# Nanobody variants against the toxin RelE

This site on the bacterial addiction module toxin RelE is a largely helical surface where leucines and phenylalanines lie among lysines, arginines and glutamates. A binder has to cover the greasy side chains without stranding the neighboring charges away from water or a partner. All structures and binding outcomes here were predicted by a model, and none was measured in an experiment.

Target sequence: MKFKVQLLEPAEDFLLKLENKLKAKAFRTIELLAEFGPELREPFSKKIQGYAGLFELRIKQGSNICRLFYFFEKGRVVIITSGFVKKDQKTDKDELTRAFKLMKTYKGDEHET

Starting nanobody: QVQLQESGGGLVQPGGSLRLSCAASGFTESSSVLSWVRQAPGEGREWVSTILGSSGNTYYADSVEGRFTIARDNVKNTLYLLMDSLKSDDTAVYYCARATLDISGTIVEYWGQGTQVTVSS

Structure prediction before any mutation:
């Protein structure tokens, strides 16, 4: 069964500003995430240590690498919180912290039923 | 195996309209994200539009937003690109594209053969 993908506004804004080649590959890689869900594995998907529930989707086009952070929600939904183009270690940690906060905010806004 | 076949291209005058189709066969499910990509003579491939199969959300390159419409017919398993207000800069071969993983986990991209759109004055 396929997953429904939802892009949070930071992820959508990031994707639309990518260079064309990387943008096209990013949308196609999101297709793979929707199709395979938790079965999508390294090197394309990575569970992030120290950030429970958060995953990273990796998109390569030539020497350019971008990363999208995502988590799973009940009902076969994938939420993509944000993305960035890889630059350095400090930027990576800042973006992880931001993605985790977006996930927590999303989950805190969902009412239990 | 998945096969993609584009059609509907042709020669049109500026300001004209075309509808491109991408017929997909070999699918066992209809929910794949499909994209249109174009390549003008002497240039690299340019992303045009994407529709996410799971949500139905649509996205467009700045150069075509407001003029092109991507749509999907799940009954016919067909992707469309409705092109209005065509300009000479829209002249290109248009491809539909999909990706999957092979058994080794490597990304494999499927492309159609392309359909030529020529806008001439």
């Amino acid at each position: 069964m396929k997953f429904k993908v939802q892009l949070l506004e930071p992820a959508e804004d990031f994707l639309l500003k990518l260079e064309n080649k990387l943008k096209a590959k990013a949308f196609r890689t999101i297709e793979l995430l929707a199709e395979f869900g938790p079965e999508l594995r390294e090197p394309f998907s990575k569970k992030i240590q120290g950030y429970a529930g958060l995953f990273e989707l990796r998109i390569k086009q030539g020497s350019n690498i971008c990363r999208l952070f995502y988590f799973f929600e009940k009902g076969r939904v994938v939420i993509i919180t944000s993305g960035f183009v890889k630059k350095d270690q400090k930027t990576d940690k800042d973006e992880l912290t931001r993605a985790f906060k977006l996930m927590k905010t999303y989950k805190g806004d969902e009412h239990e039923t | 195996q998945v096969q993609l076949q584009e059609s509907g291209g042709g020669l049109v005058q500026p300001g004209g309209s075309l509808r491109l189709s991408c017929a997909a066969s070999g699918f066992t499910e209809s929910s794949s994200v499909l994209s249109w990509v174009r390549q003008a003579p002497g240039e690299g491939r340019e992303w045009v539009s994407t529709i996410l199969g799971s949500s139905g959300n649509t996205y467009y390159a700045d150069s075509v937003e407001g003029r092109f419409t991507i749509a999907r017919d799940n009954v016919k398993n067909t992707l469309y690109l409705l092109m209005d207000s065509l300009k000479s800069d829209d002249t290109a071969v248009y491809y539909c594209a999909r990706a999957t993983l092979d058994i080794s986990g490597t990304i494999v991209e499927y492309w159609g053969q392309g359909t030529q759109v020529t806008v001439s004055s």

Numbering runs sequentially along each chain, with no antibody scheme. Target residues are marked as RelE's, and all others are the nanobody's. Each candidate was made from the best design at that point, called the parent sequence.

At the start, framework W47 and CDR2 residues T50 and Y59 gathered around RelE F27. In CDR3, L101 and I107 covered RelE L32 and F44, while E109 formed a salt bridge with RelE R28.

## 1. S55R + R98E

By the model, S55R + R98E was less likely to bind than the starting sequence. S55 in CDR2 had grazed RelE V5, and R98 in CDR3 had lain at the edge of RelE R28 and E35. The candidate could not be placed reliably, and such faint contacts did not explain the loss.

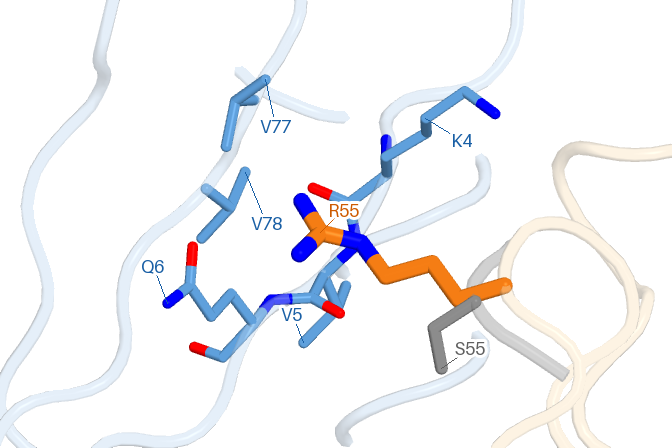
S55R laid onto the parent's pose near RelE K4, V5 and Q6, with the old side chain gray, the new one orange and target residues blue. These views use one predicted model apiece and draw its polar contacts as dashes; some don't hold up in repeat predictions, and the text doesn't count them.

## 2. Y59R + T100F

Swapping in Y59R + T100F lowered the predicted likelihood of binding. Y59 had rested against RelE L7, L16 and F27 and hydrogen-bonded to RelE E12, whereas T100 in CDR3 only brushed RelE L32. No dependable pose remained. Losing an aromatic ring from that greasy patch was a plausible cause, though the two swaps were not separated.

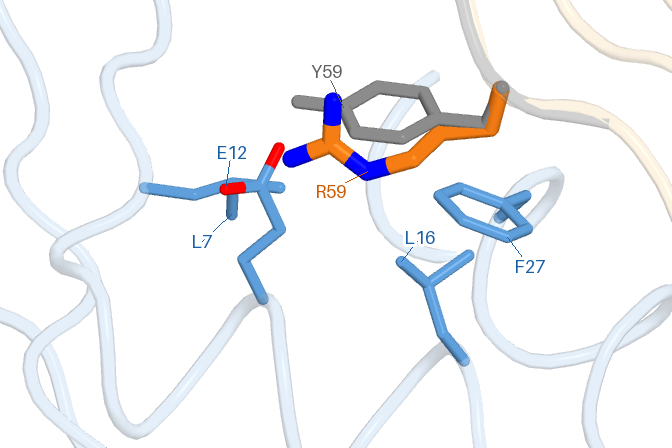
Y59R overlaid on the parent's pose among RelE L7, E12, L16 and F27.

## 3. E29F + T100E

The model judged E29F + T100E less likely to bind. E29 in CDR1 had lain against RelE K2, and T100 had skimmed RelE L32. The pair removed an acid from beside a lysine and put one beside a leucine, but without a trustworthy structure neither swap could be blamed.

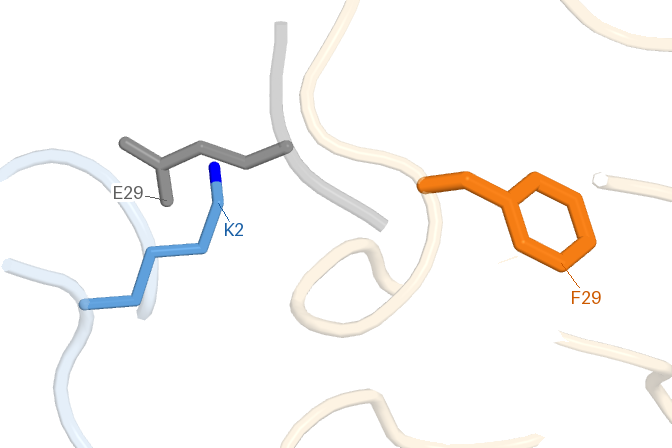
E29F laid onto the parent's pose beside RelE K2.

## 4. S54T

S54T alone made binding less likely in the model. In CDR2, S54 had sat against RelE K4 and hydrogen-bonded to the backbone of RelE V5, and the candidate found no convincing placement. Threonine keeps the hydroxyl, so its extra methyl may have hindered a close approach to the target backbone.

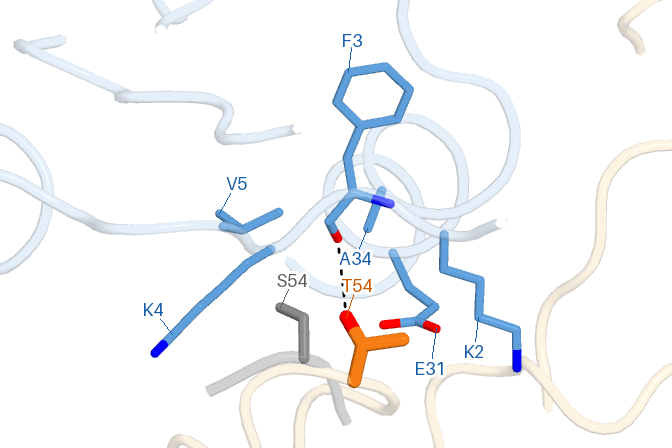
S54T with RelE K2, F3, K4, V5, E31 and A34.

## 5. V33Q + S54Y

With V33Q + S54Y, the nanobody was predicted to be less likely to bind. V33 in CDR1 had leaned on RelE E31, and S54 had reached the backbone of RelE V5. Both replacements were larger and may have crowded the interface, although the pose was too uncertain to show this.

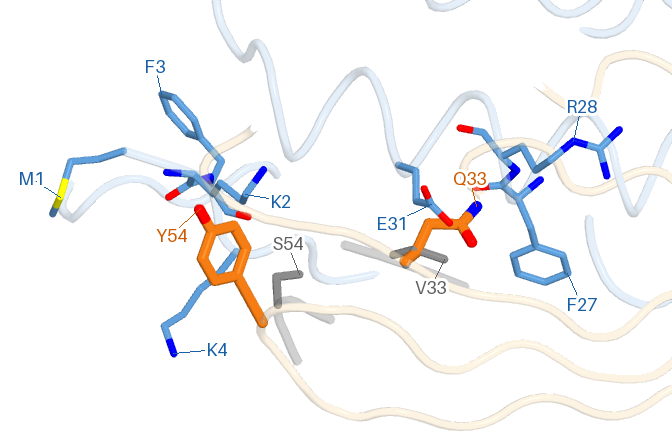
S54Y and V33Q overlaid on the parent's pose near RelE K2, K4, F27, R28 and E31.

## 6. E29F + I103S

E29F + I103S was more likely to bind, by the model, and became the parent sequence. F29 gave up the contact that E29 had made with RelE K2, and position 103 in CDR3 had no consistent target contact before or after.

The pose shifted, however. S32 settled against RelE K2, N57 hydrogen-bonded to RelE E12, and framework D62 formed a salt bridge with RelE K23, while Y59 left RelE L7. The benefit appeared indirect and could not be assigned to either swap.

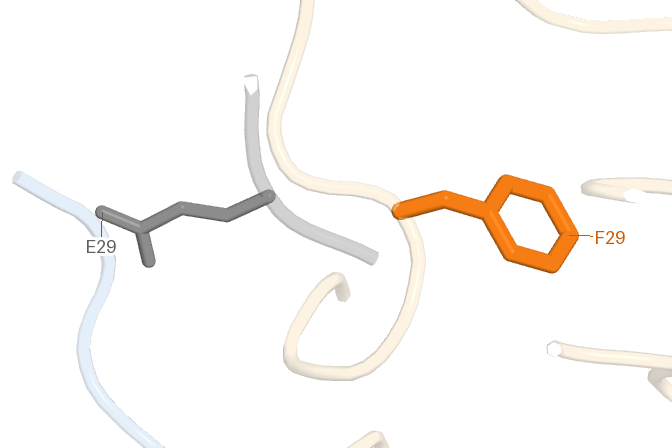
E29F with the old binder laid onto the new pose and no RelE residue close enough to draw.

## 7. A99D + I107L

A99D + I107L left the nanobody far less likely to bind in the model. In CDR3, A99 had sat against RelE R28 with its backbone hydrogen-bonded to RelE E31, and I107 had covered RelE L32 and F44. No credible complex emerged. Aspartate might seem suited to the arginine, but it could have been repelled by the glutamate. Leucine's different branching may also have mattered.

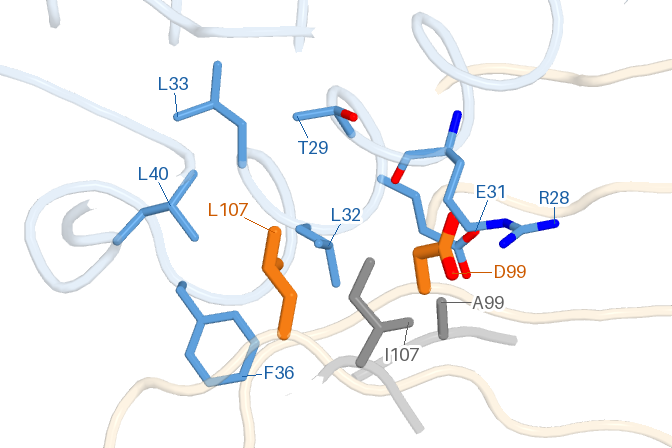
I107L and A99D laid onto the parent's pose near RelE R28, E31, L32 and L40.

## 8. T50H + L101Y

For T50H + L101Y, the predicted chance of binding fell steeply. T50 had pressed against RelE F27, and L101 had nestled among RelE L32, F36 and F44. The candidate had no reliable pose. Either of the larger, partly polar rings could have fitted these hydrophobic contacts poorly.

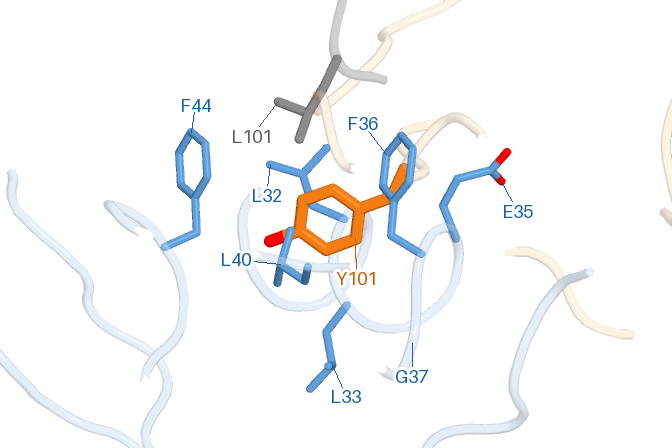
L101Y overlaid on the parent's pose among RelE L32, F36, L40 and F44.

## 9. T100I

The single swap T100I was far less likely to bind, according to the model. T100 had made only glancing contact with RelE L32, E35 and F36, yet replacing it left the complex poorly defined. Those contacts did not account for so large a loss. Threonine's small size or hydroxyl may have supported the shape of CDR3.

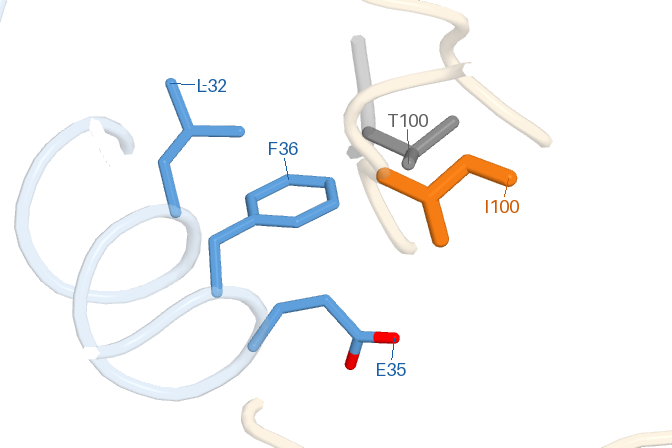
T100I beside RelE L32, E35 and F36.

## 10. S32W + S55L

S32W + S55L came out of the model less likely to bind. S32 in CDR1 had touched and hydrogen-bonded to RelE K2, whereas W32 lay against RelE K4. L55 lost the serine's faint contact with RelE V5, and the bond from N57 to RelE E12 disappeared. The added bulk seemed a poor trade for these hydrogen bonds.

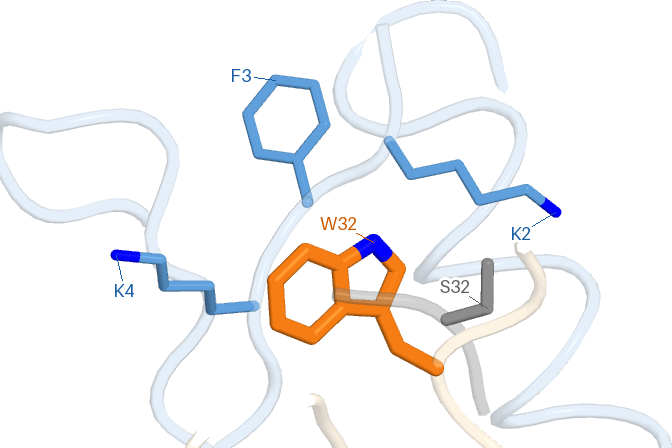
S32W beside RelE K2, F3 and K4.

## 11. A97S

A97S raised the modelled likelihood of binding and was carried into the parent sequence. At the base of CDR3, alanine had scarcely reached RelE E31, while serine hydrogen-bonded to RelE R28. Giving that arginine a small polar partner probably explained the gain, which came even though S32 eased away from RelE K2.

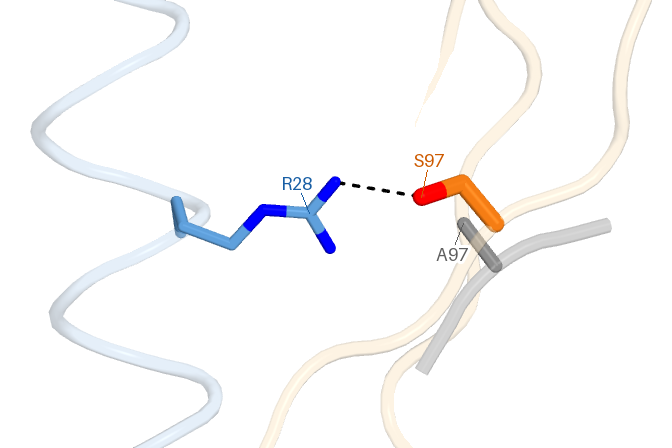
A97S beside RelE R28.

## 12. A99D + I107L

On the parent sequence containing S97, A99D + I107L was again far less likely to bind, by the model. A99 had still met RelE R28 and E31, and I107 had still covered RelE L32 and F44. The candidate could not be positioned with confidence, so the nearby serine had not made the pair tolerable.

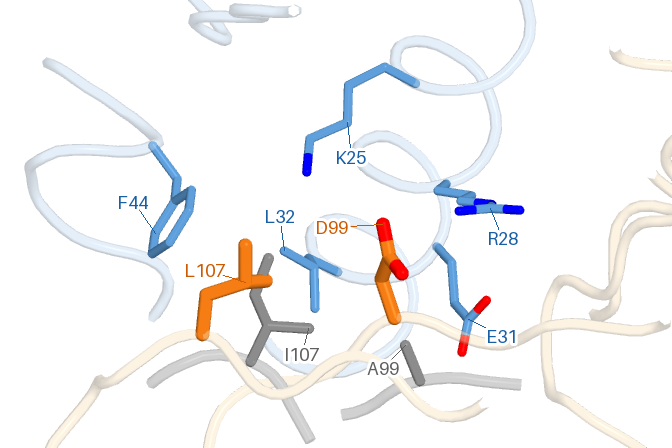
A99D and I107L with RelE K25, R28, E31, L32 and F44.

## 13. S31Y + S97E

S31Y + S97E left the predicted likelihood of binding about unchanged and was not kept. In CDR1, Y31 lay against RelE K4, where S31 had met RelE K2. E97 turned the hydrogen bond with RelE R28 into a salt bridge. L52, Y59 and D62 also gained contacts with RelE L7, L16 and N20, respectively. The extra contacts brought no net benefit, perhaps because stripping water from the new charge offset them.

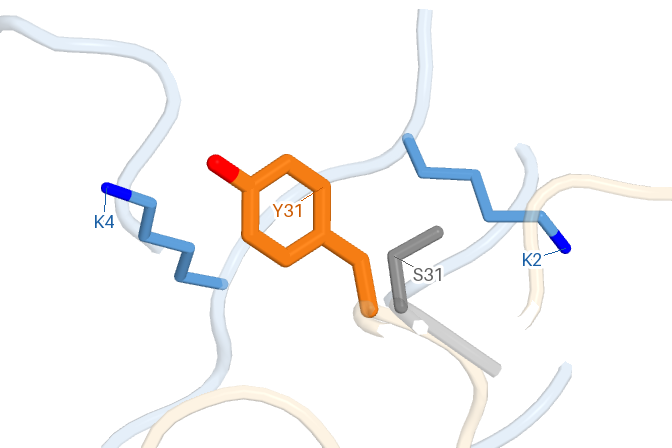
S31Y beside RelE K2 and K4.

## 14. S32T

The model found S32T about as likely to bind as the parent sequence, which was retained. Serine and threonine both only skimmed RelE K2, suggesting that this edge of the interface had room for a methyl group but little use for one.

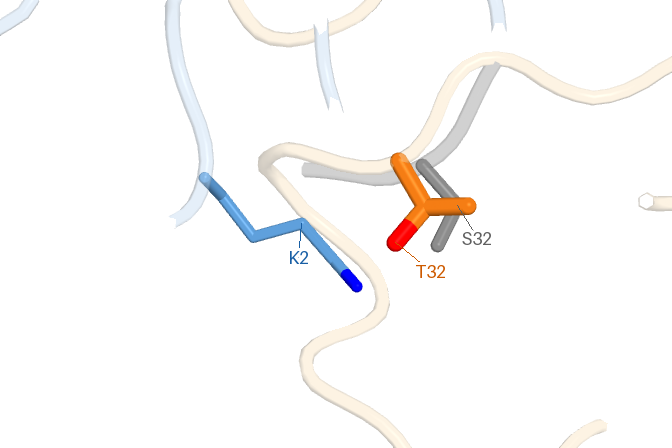
S32T beside RelE K2.

## 15. T50H + I107V

T50H + I107V made predicted binding far less likely. T50 had contacted RelE F27, I107 had contacted RelE L32 and F44, and no dependable arrangement replaced theirs. Histidine may have crowded the phenylalanine, or valine may have fitted its patch less well. T50H had now appeared in two large losses, though never alone.

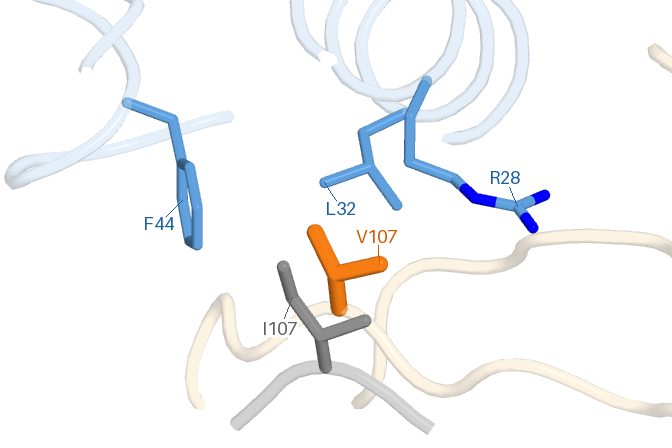
I107V laid onto the parent's pose near RelE R28, L32 and F44.

## 16. Y59R

On its own, Y59R was far less likely to bind in the model. The tyrosine had lain against RelE E12 and F27 and hydrogen-bonded to that glutamate. Arginine could in principle pair with the acid, but the candidate had no convincing pose. This suggested that charge could not substitute for the ring's fit against the phenylalanine.

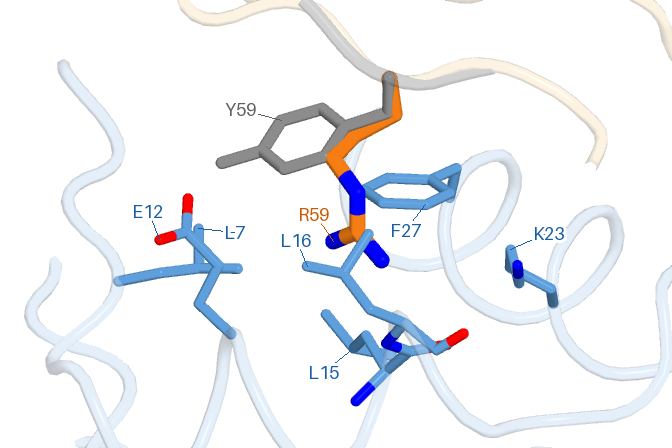
Y59R overlaid on the parent's pose near RelE L7, E12, L16 and F27.

## 17. L52G + I107P

The model rated L52G + I107P more likely to bind, making it the parent sequence. In CDR2, L52 had grazed RelE V5 and L7, while G52 just reached RelE E31. P107 kept isoleucine's contacts with RelE L32 and F44 and added RelE L40.

As the pose shifted, V33 met RelE R28, and W47 gained both packing and a backbone hydrogen bond with RelE N20. T50 left RelE F27, S54 left RelE K4, and Y59 lost its bond to RelE E12. Glycine may have made room for the move while proline stiffened CDR3, but neither was tested alone.

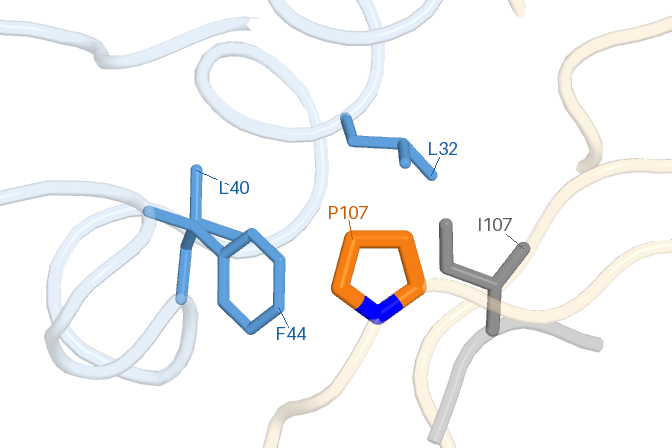
I107P among RelE L32, L40 and F44.

## 18. T100E

With T100E, binding became far less likely by the model, and the swap was dropped. T100 had lightly touched RelE L32 and F36, while E100 brushed only RelE L32. That small difference did not explain the loss. A charge beside the hydrophobic patch may have been costly, but a disturbed CDR3 shape would also fit the T100I result.

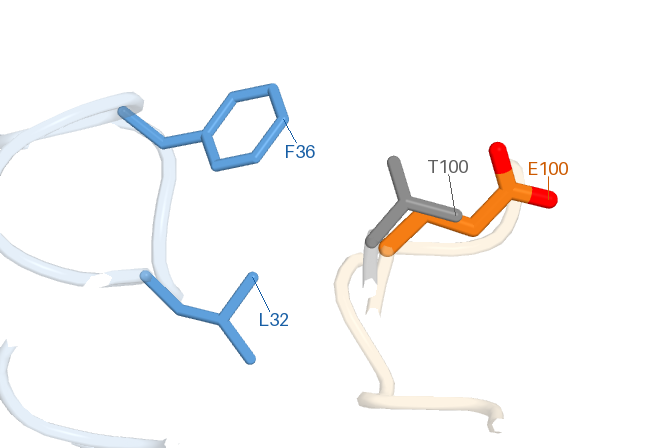
T100E beside RelE L32 and F36.

## The resulting design

Candidate 17 was the best overall, carrying E29F + L52G + A97S + I103S + I107P. By the model, it was far more likely to bind than the starting nanobody, and its interface was confidently predicted.

Final sequence: QVQLQESGGGLVQPGGSLRLSCAASGFTFSSSVLSWVRQAPGEGREWVSTIGGSSGNTYYADSVEGRFTIARDNVKNTLYLLMDSLKSDDTAVYYCSRATLDSSGTPVEYWGQGTQVTVSS

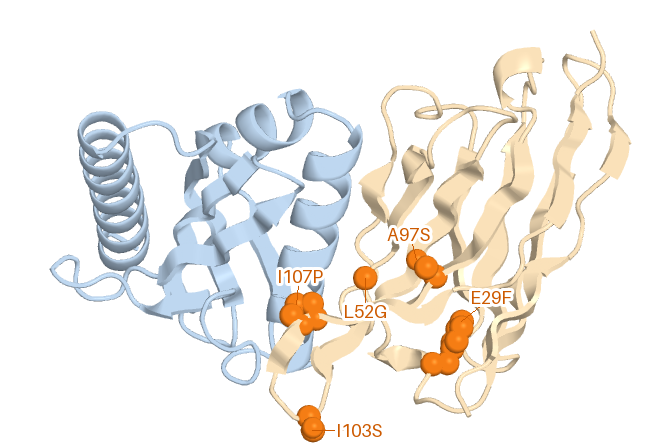
The whole final complex, with RelE pale blue, the nanobody pale orange and side chains that differ from the start as orange spheres.

## What RelE wants from a binder

The predictions favored nonpolar CDR3 side chains over the patch formed by RelE L32, F36, L40 and F44. L101 and P107 supplied them, helped by A99 and T106, while G105 made a backbone-to-backbone hydrogen bond with RelE R41. Around RelE F27, the favored cover was aromatic, from W47 and Y59.

The surrounding charges had polar partners. S55, N57 and Y59 hydrogen-bonded to RelE E31, and S54 to RelE E35 and the backbone of RelE M1. The acids E109 and D62 paired with RelE R28 and K23, respectively. Serine was preferred to alanine at 97, although its bond to RelE R28 was not among the final pose's main contacts.

Single swaps argued against arginine at 59, threonine at 54, and isoleucine or glutamate at 100, where threonine mattered despite its slight contact. Paired swaps, with less certain blame, cautioned against histidine at 50, aspartate at 99 and tyrosine at 101. Overall, the predictions favored covering both hydrophobic patches, keeping the neighboring loop residues small, and offering hydroxyls or opposite charges to the target's charged side chains.